Designing a minibinder for a Thermoprotei protein

The target is the phosphomevalonate dehydratase small subunit-like domain-containing protein from Thermoprotei, possibly just one domain of it: MKLFPVKIIVDGDCEGEPVVINRSISFFGEVDPINGIVRPENISITGKALIFRGSRGSTVGSYIIYALRYYGKSPSCMIVENAEPILITGCVLSDTPLFVTDNYNELTRYVMEKTRTIVHEKGRGFIVVRE

The starting binder has 63 residues and three helices: MSDKEIFEKFLKVVIKFMKSDKDDKDLMKELYEIAKQVKKILKEDPGAFELFKKIVFKFDKEN

A model of the two together, with the target as the first chain:
Amino acid sequence: MKLFPVKIIVDGDCEGEPVVINRSISFFGEVDPINGIVRPENISITGKALIFRGSRGSTVGSYIIYALRYYGKSPSCMIVENAEPILITGCVLSDTPLFVTDNYNELTRYVMEKTRTIVHEKGRGFIVVRE
Amino acid sequence: MSDKEIFEKFLKVVIKFMKSDKDDKDLMKELYEIAKQVKKILKEDPGAFELFKKIVFKFDKEN
């Protein structure tokens, strides 16, 4: 078990298996909100604690993040190295918890070593990474 | 204001936020206030999701 402090951008509970996509994501071009899949990796993010570097792209990205919620395919939360305005906007609109970590490389290495679960309780400002 | 006008106002606030310093607390407050109105419409009004999609995609083409 290990604790990682985070900056809360959109607060909320999170519980889920981590998924690491070690790059920025263009939600409009790379995310299928009907199925909850990130391309080209074809990774399901539904119900996961999604860990990625940040977002890029147009205002349509905020709509895609909301559409994930609309279709019931949202991740449990998002944990990023940097939170850009479109990502923040989409997570506000969709009530998707959004956290920034200053320990991105350490966090990603730790979650990729073994099967883990990420937990955040609303208001805490740290994630618990446990087996 | 109509649902369309609220969605359009929301998108204008998003563009302001994209062009600003992300530490602008006044813009973040404005974003949260308009997002609250948008969430209510999307939850309560039949057809609002399809209207929102149309408006977002039209806005993207024009900007």

The site is largely helical. One stretch of the target presents P85, I86, I88, T89, V92 and L93 to the binder's first two helices, with acidic D95 in an adjoining loop. Another presents T59, V60, Y63, Y66, A67, Y70 and Y71 and, with target loop residues F28 and S58, mostly meets the third helix.

All structures and binding effects here are computed estimates that experiments would have to confirm. Every swap is in the binder, and each mutant is built on and compared with the best design so far, called the template.

1. Binder V14 in the first helix rests on target T89, while D60 in the third hydrogen-bonds to target S58 and touches V60. After V14L and D60H, does the binder attach better than before? Yes, it is predicted to attach better, and this mutant becomes the template. L14 reaches target T59 and P85, and H60 gives up the hydrogen bond to lie against target F28 and V60. Binder M18 shifts from target T59 to P85, and binder F17 and M28 leave target I88. The larger side chains may fill the site better, though neither swap can be credited alone.

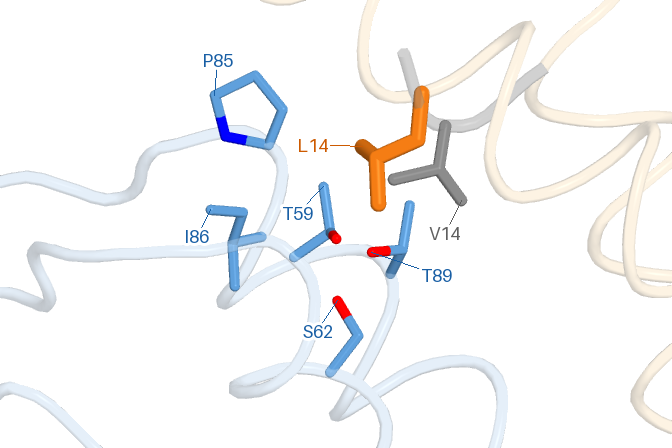
V14L near target T59, P85 and T89, with the old side chain gray, the new one orange and target residues blue. In every panel, a dashed line is a polar contact in that particular model; the discussion ignores those that don't recur across predictions.

2. Binder L14 now touches target T59 and P85, and its neighbor I15 also meets that threonine. Do L14W and I15L strengthen the binder's hold? No, predicted binding gets much weaker. W14 touches target T59 and I86, but L15 has no lasting contact. Binder F10 loses target L93, and binder M18 loses target P85 and I86, suggesting that the bulky tryptophan pushes the first helix out of place.

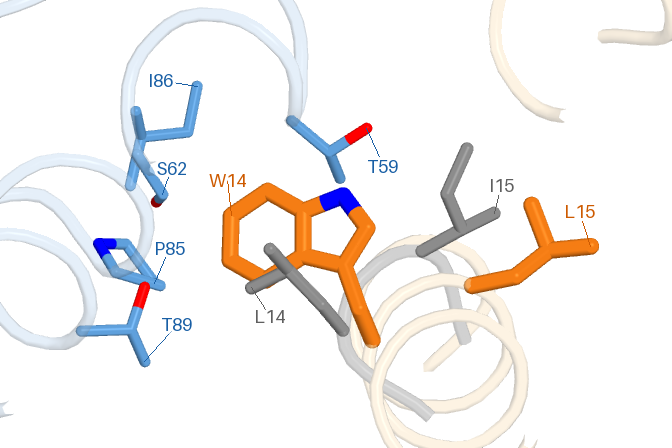
L14W and I15L near target T59, P85, I86 and T89.

3. Binder E8 in the first helix and K61 in the third have no stable contact with the target. What do E8Q and K61E do to affinity? They leave computed affinity about unchanged, and the template stays. Neither new residue engages the target, which probably explains why these changes of charge matter so little.

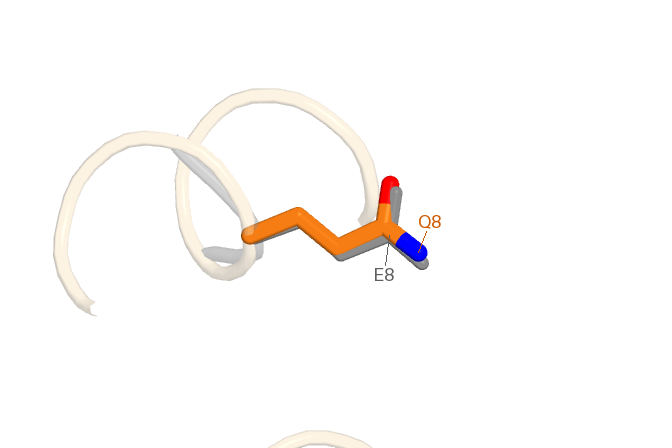
E8Q, with no target residue close enough to be drawn.

4. In the second helix, binder K39 lies against target L93 and forms a salt bridge with D95, while binder L42 touches target Y66. Does the binder attach better after K39F and L42Q? No, it is predicted to attach far less well, and both swaps are dropped. The mutant cannot be placed reliably, so its contacts are unknown. Phenylalanine cannot form the salt bridge, and glutamine brings a polar amide to a hydrophobic contact, so either could be responsible.

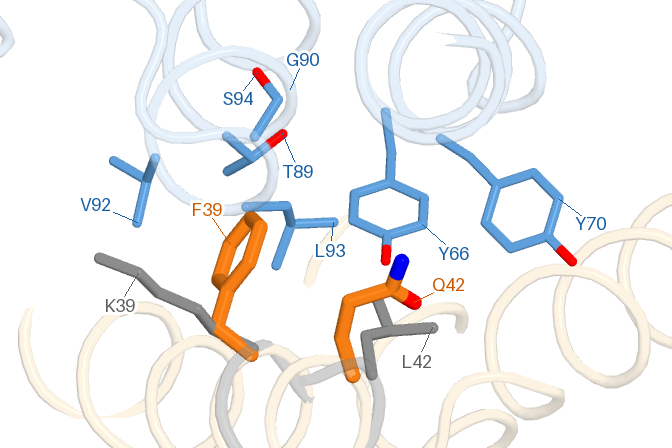
K39F and L42Q laid onto the template's pose, near target Y66, V92 and L93.

5. In the third helix, binder F52 spans target Y63 and L93, and binder H60 meets target F28 and V60. Do F52I and H60F tighten the hold? No, modelled binding is much weaker, with no trustworthy arrangement of the complex. Isoleucine may be too short to link the two target helices, or position 60 may need some polarity.

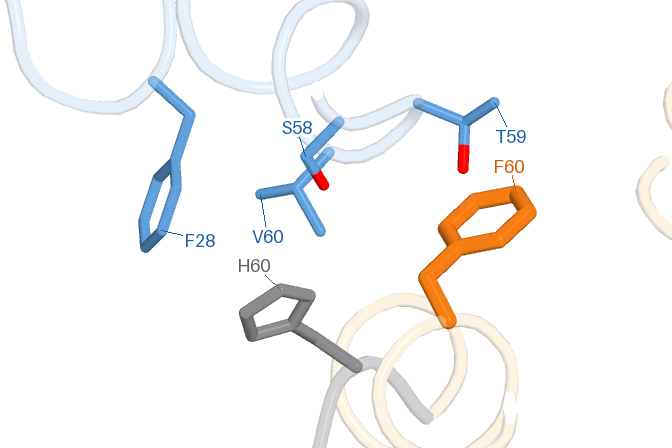
H60F near target F28, S58, T59 and V60.

6. Binder I15 touches target T59, and V56 in the binder's third helix sits against target V60 and Y63. What happens to affinity with I15L and V56T? Predicted affinity rises, and both swaps enter the template. L15 and T56 keep the same partners, so the contacts do not explain the gain. Since leucine is tolerated at 15 here, L14W looks the likelier cause of the loss in mutant 2.

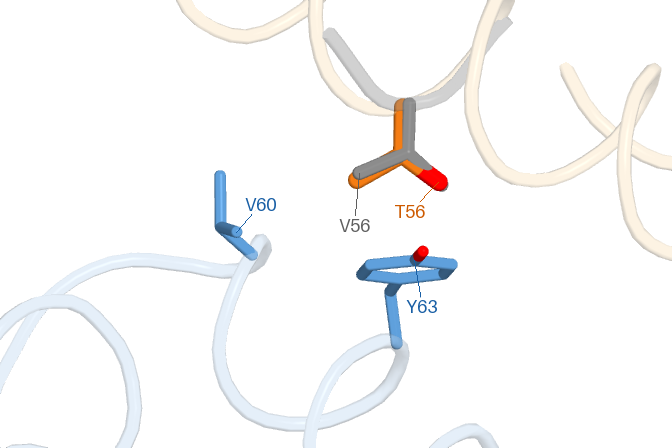
V56T beside target V60 and Y63.

7. Binder K53, in the third helix, leans on target Y63. After K53H, does the binder attach better? No, it is expected to attach about as before, so K53 stays. Histidine keeps the contact and adds a hydrogen bond to the same tyrosine. That bond may do little more than replace those both groups would make with water.

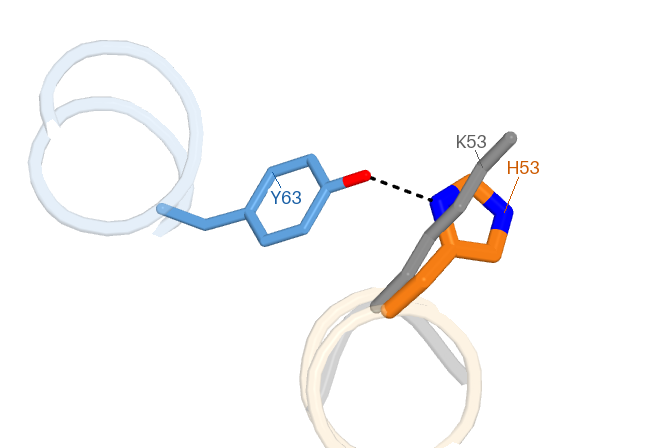
K53H beside target Y63.

8. Binder V38 in the second helix touches target L93, and F49 in the third nestles among target Y63, Y66, A67, Y70 and Y71. Do V38Y and F49Y strengthen binding? No, computed binding weakens sharply, and the binder's position becomes uncertain. Tyrosine may be too large for the space valine fills, or its hydroxyl may fit poorly among the target's rings at position 49.

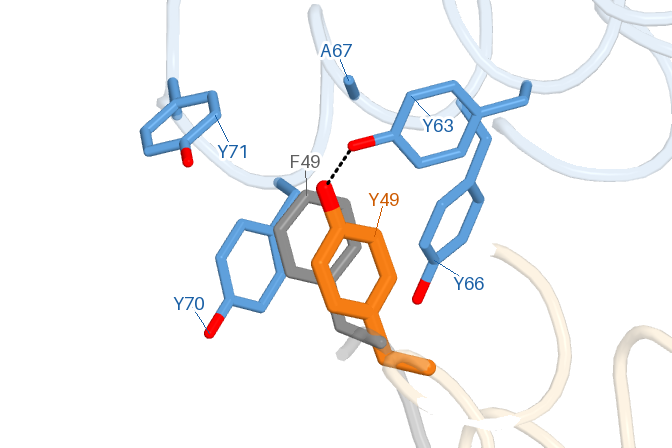
F49Y with target Y63, Y66, A67, Y70 and Y71.

9. Near the end of the third helix, binder F57 and H60 both touch target F28 and V60, and F57 also reaches target Y63. What do F57I and H60L do to affinity? They greatly lower predicted affinity, leaving no dependable pose to inspect. Both replace a flat ring with a branched side chain, which may suit the surface around target F28 poorly despite being hydrophobic.

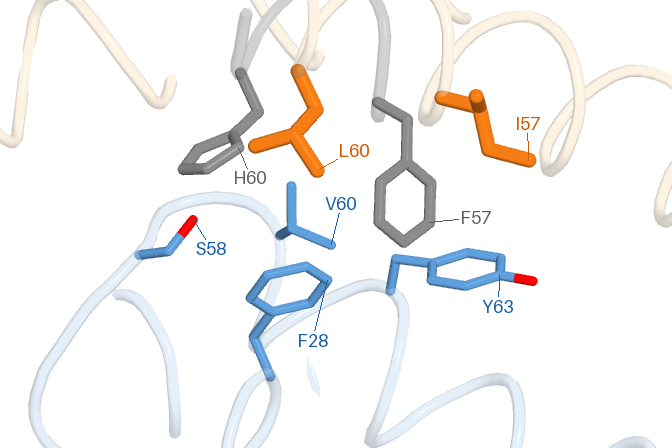
H60L and F57I near target F28, S58, V60 and Y63.

10. Binder A35, within the second helix, just grazes target L93, while binder F52 contacts target Y63 and L93. Is attachment better after A35P and F52L? No, it is predicted to be far poorer. P35 meets target T89 and V92, but L52 keeps only target Y63. Binder M18 gains target S58, and binder loop residue K22 loses target P85. Proline may distort the helix, and leucine may lack the ring's reach, as suspected for isoleucine at 52.

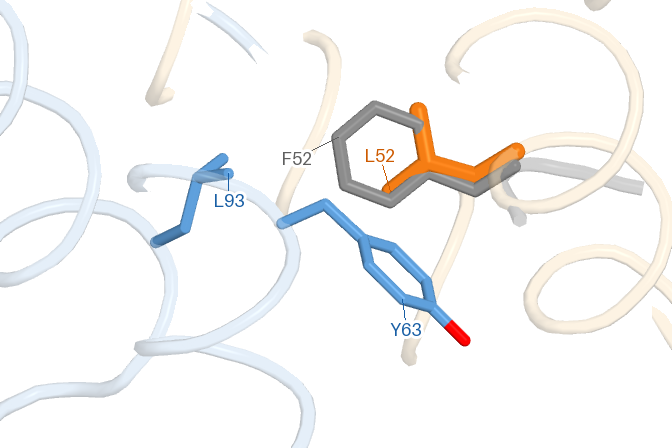
F52L with target Y63 and L93.

11. Binder K53 and T56 both rest on target Y63, and T56 also touches target V60. Do K53L and T56D give a firmer hold? No, expected binding is much weaker, and no clear binding position emerges. Burying a charged aspartate against valine and an aromatic ring is a plausible cost, although K53L may contribute.

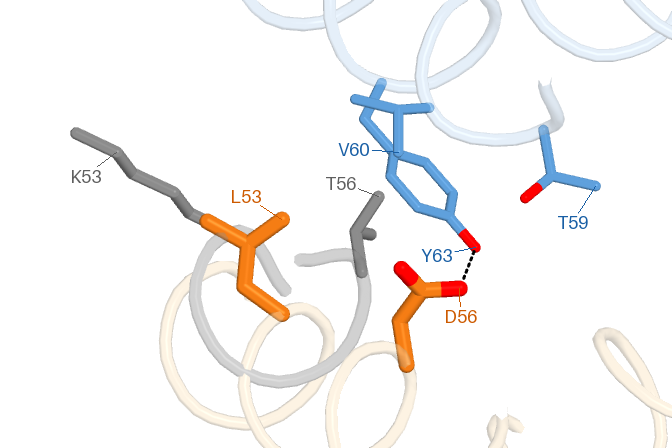
T56D and K53L near target T59, V60 and Y63.

12. Binder F10, in the first helix, lies across target T89 and L93. How does F10S affect affinity? It lowers computed affinity greatly. Serine makes no lasting contact, binder L15 loses target T59, and binder L31 loses target T89, among other shifts. New contacts elsewhere, including a hydrogen bond from binder Y32 to the backbone of target I9, do not compensate. The ring probably both covers hydrophobic surface and helps seat its neighbors.

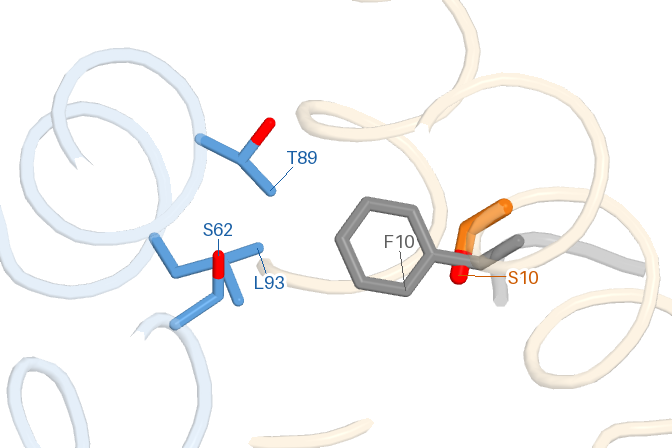
F10S near target S62, T89 and L93.

13. The template still has F10 on target T89 and L93, and K53 on target Y63. With F10Y and K53Y, does the binder attach better? No, it is predicted to attach less well. Both tyrosines keep the old contacts, and Y10 adds hydrogen bonds to target S62 and T89. The contacts offer no clear reason for the loss. Those bonds may not repay stripping water from the hydroxyl, or Y53 may be at fault.

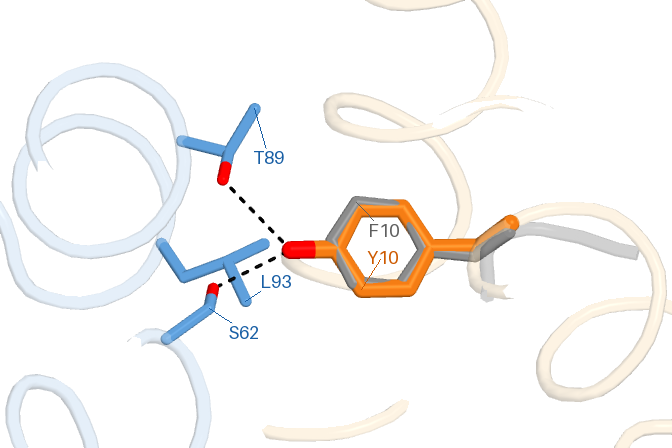
F10Y near target S62, T89 and L93.

14. Binder F49 sits in the target's tyrosine cluster, and binder T56 meets target V60 and Y63. Do F49I and T56Y strengthen the hold? No, modelled binding is far weaker, and the complex is too uncertain to read contacts from. Isoleucine may underfill the cluster, while tyrosine may crowd a spot that accepts valine and threonine.

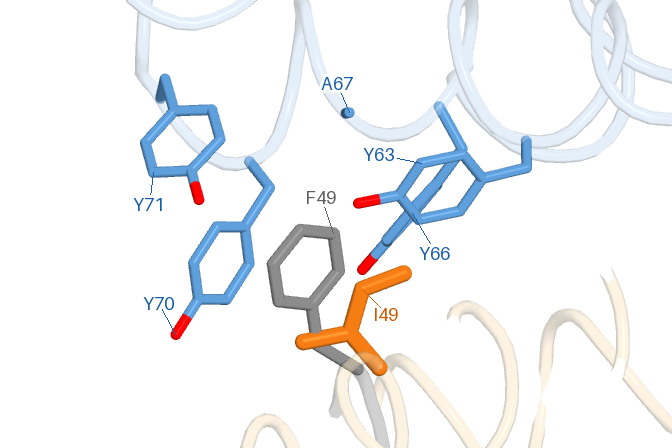
F49I laid onto the template's pose, with target Y63, Y66, A67, Y70 and Y71.

15. Binder L42, in the second helix, presses against target Y66. What does L42A do to affinity? It lowers predicted affinity sharply. A42 still touches that tyrosine and binder F52 now joins it, while binder M18 gains target T59 and binder K22 loses target P85. Keeping a contact is apparently not enough: leucine's bulk probably fills space that a methyl group leaves empty.

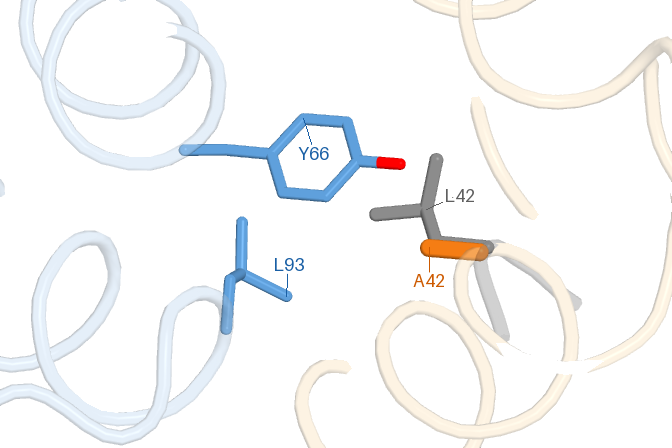
L42A with target Y66 and L93.

16. The ring of binder F49 contacts target Y63, Y66, A67, Y70 and Y71. Does the binder attach better after F49M alone? No, it is expected to attach far less well. Methionine retains only target Y66, and binder K22 again loses target P85. A flexible hydrophobic chain seems unable to stand in for a broad ring here.

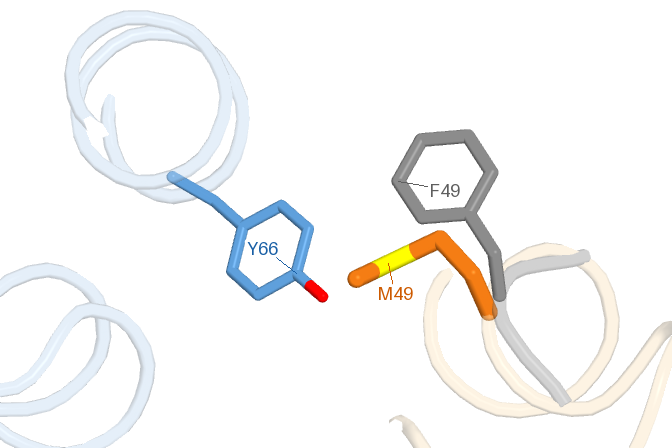
F49M beside target Y66, with the old binder laid onto the new pose.

17. Binder F49 occupies the tyrosine cluster, and two turns along the helix F57 touches target F28, V60 and Y63. Do F49V and F57K make binding stronger? No, predicted binding is much weaker, with no convincing placement of the binder. Losing both rings, one to a small residue and one to a charged one, probably deprives the third helix of much of its grip.

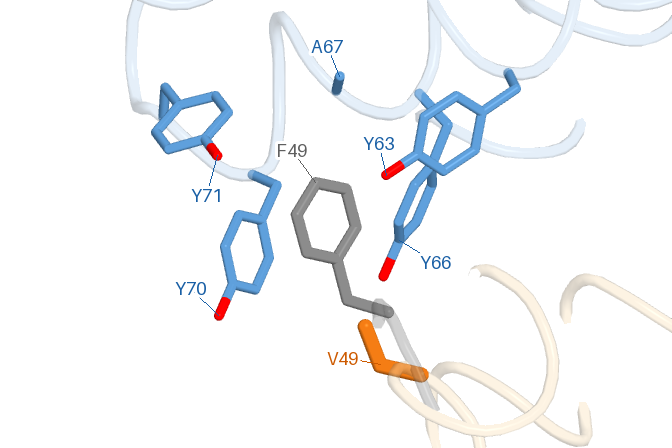
F49V with target Y63, Y66, A67, Y70 and Y71.

18. Binder F17, in the first helix, touches target P85. What does F17A do to affinity? It raises computed affinity, and the swap is kept. Alanine still meets that proline, while binder M18 gains target S58 and binder Y32 gains target I88 and V92. Removing the ring may let the first two helices settle more closely on the target.

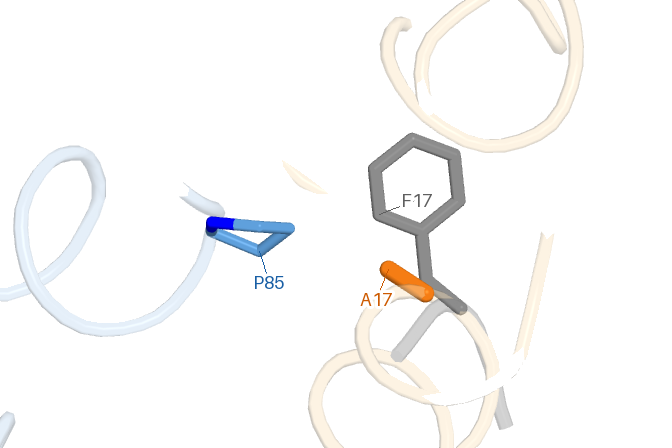
F17A beside target P85.

The best design overall is mutant 18, which carries V14L, I15L, F17A, V56T and D60H. It is predicted to bind far better than the starting binder, and its interface is modelled with confidence.

Its sequence is: MSDKEIFEKFLKVLLKAMKSDKDDKDLMKELYEIAKQVKKILKEDPGAFELFKKITFKFHKEN

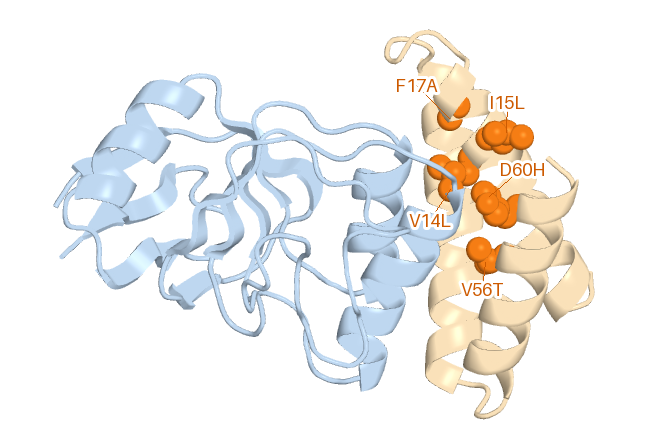
The whole final complex, with the target pale blue, the binder pale orange and the side chains that differ from the start as orange spheres.

The predictions favor a mostly hydrophobic interface with carefully matched side-chain sizes. Single swaps give the clearest support to binder F49 in the target's tyrosine cluster, F10 on target T89 and L93, L42 on target Y66, and a small alanine at 17 against target P85.

Paired swaps, which are harder to assign, favor binder F52 across target Y63 and L93, and the rings of binder F57 and H60 beside target F28 and V60. They also favor leucines at 14 and 15 by target T59, a compact, uncharged threonine at 56, valine at 38, and lysine at 39 within reach of target D95.

The predictions argue against shrinking the main hydrophobic anchors and, more tentatively, against large rings at binder positions 14, 38 and 56, charges at 56 and 57, and proline within the second helix. Added hydrogen bonds at 10 and 53 come with no predicted gain, so a snug fit appears to matter more to this target than extra polar contacts.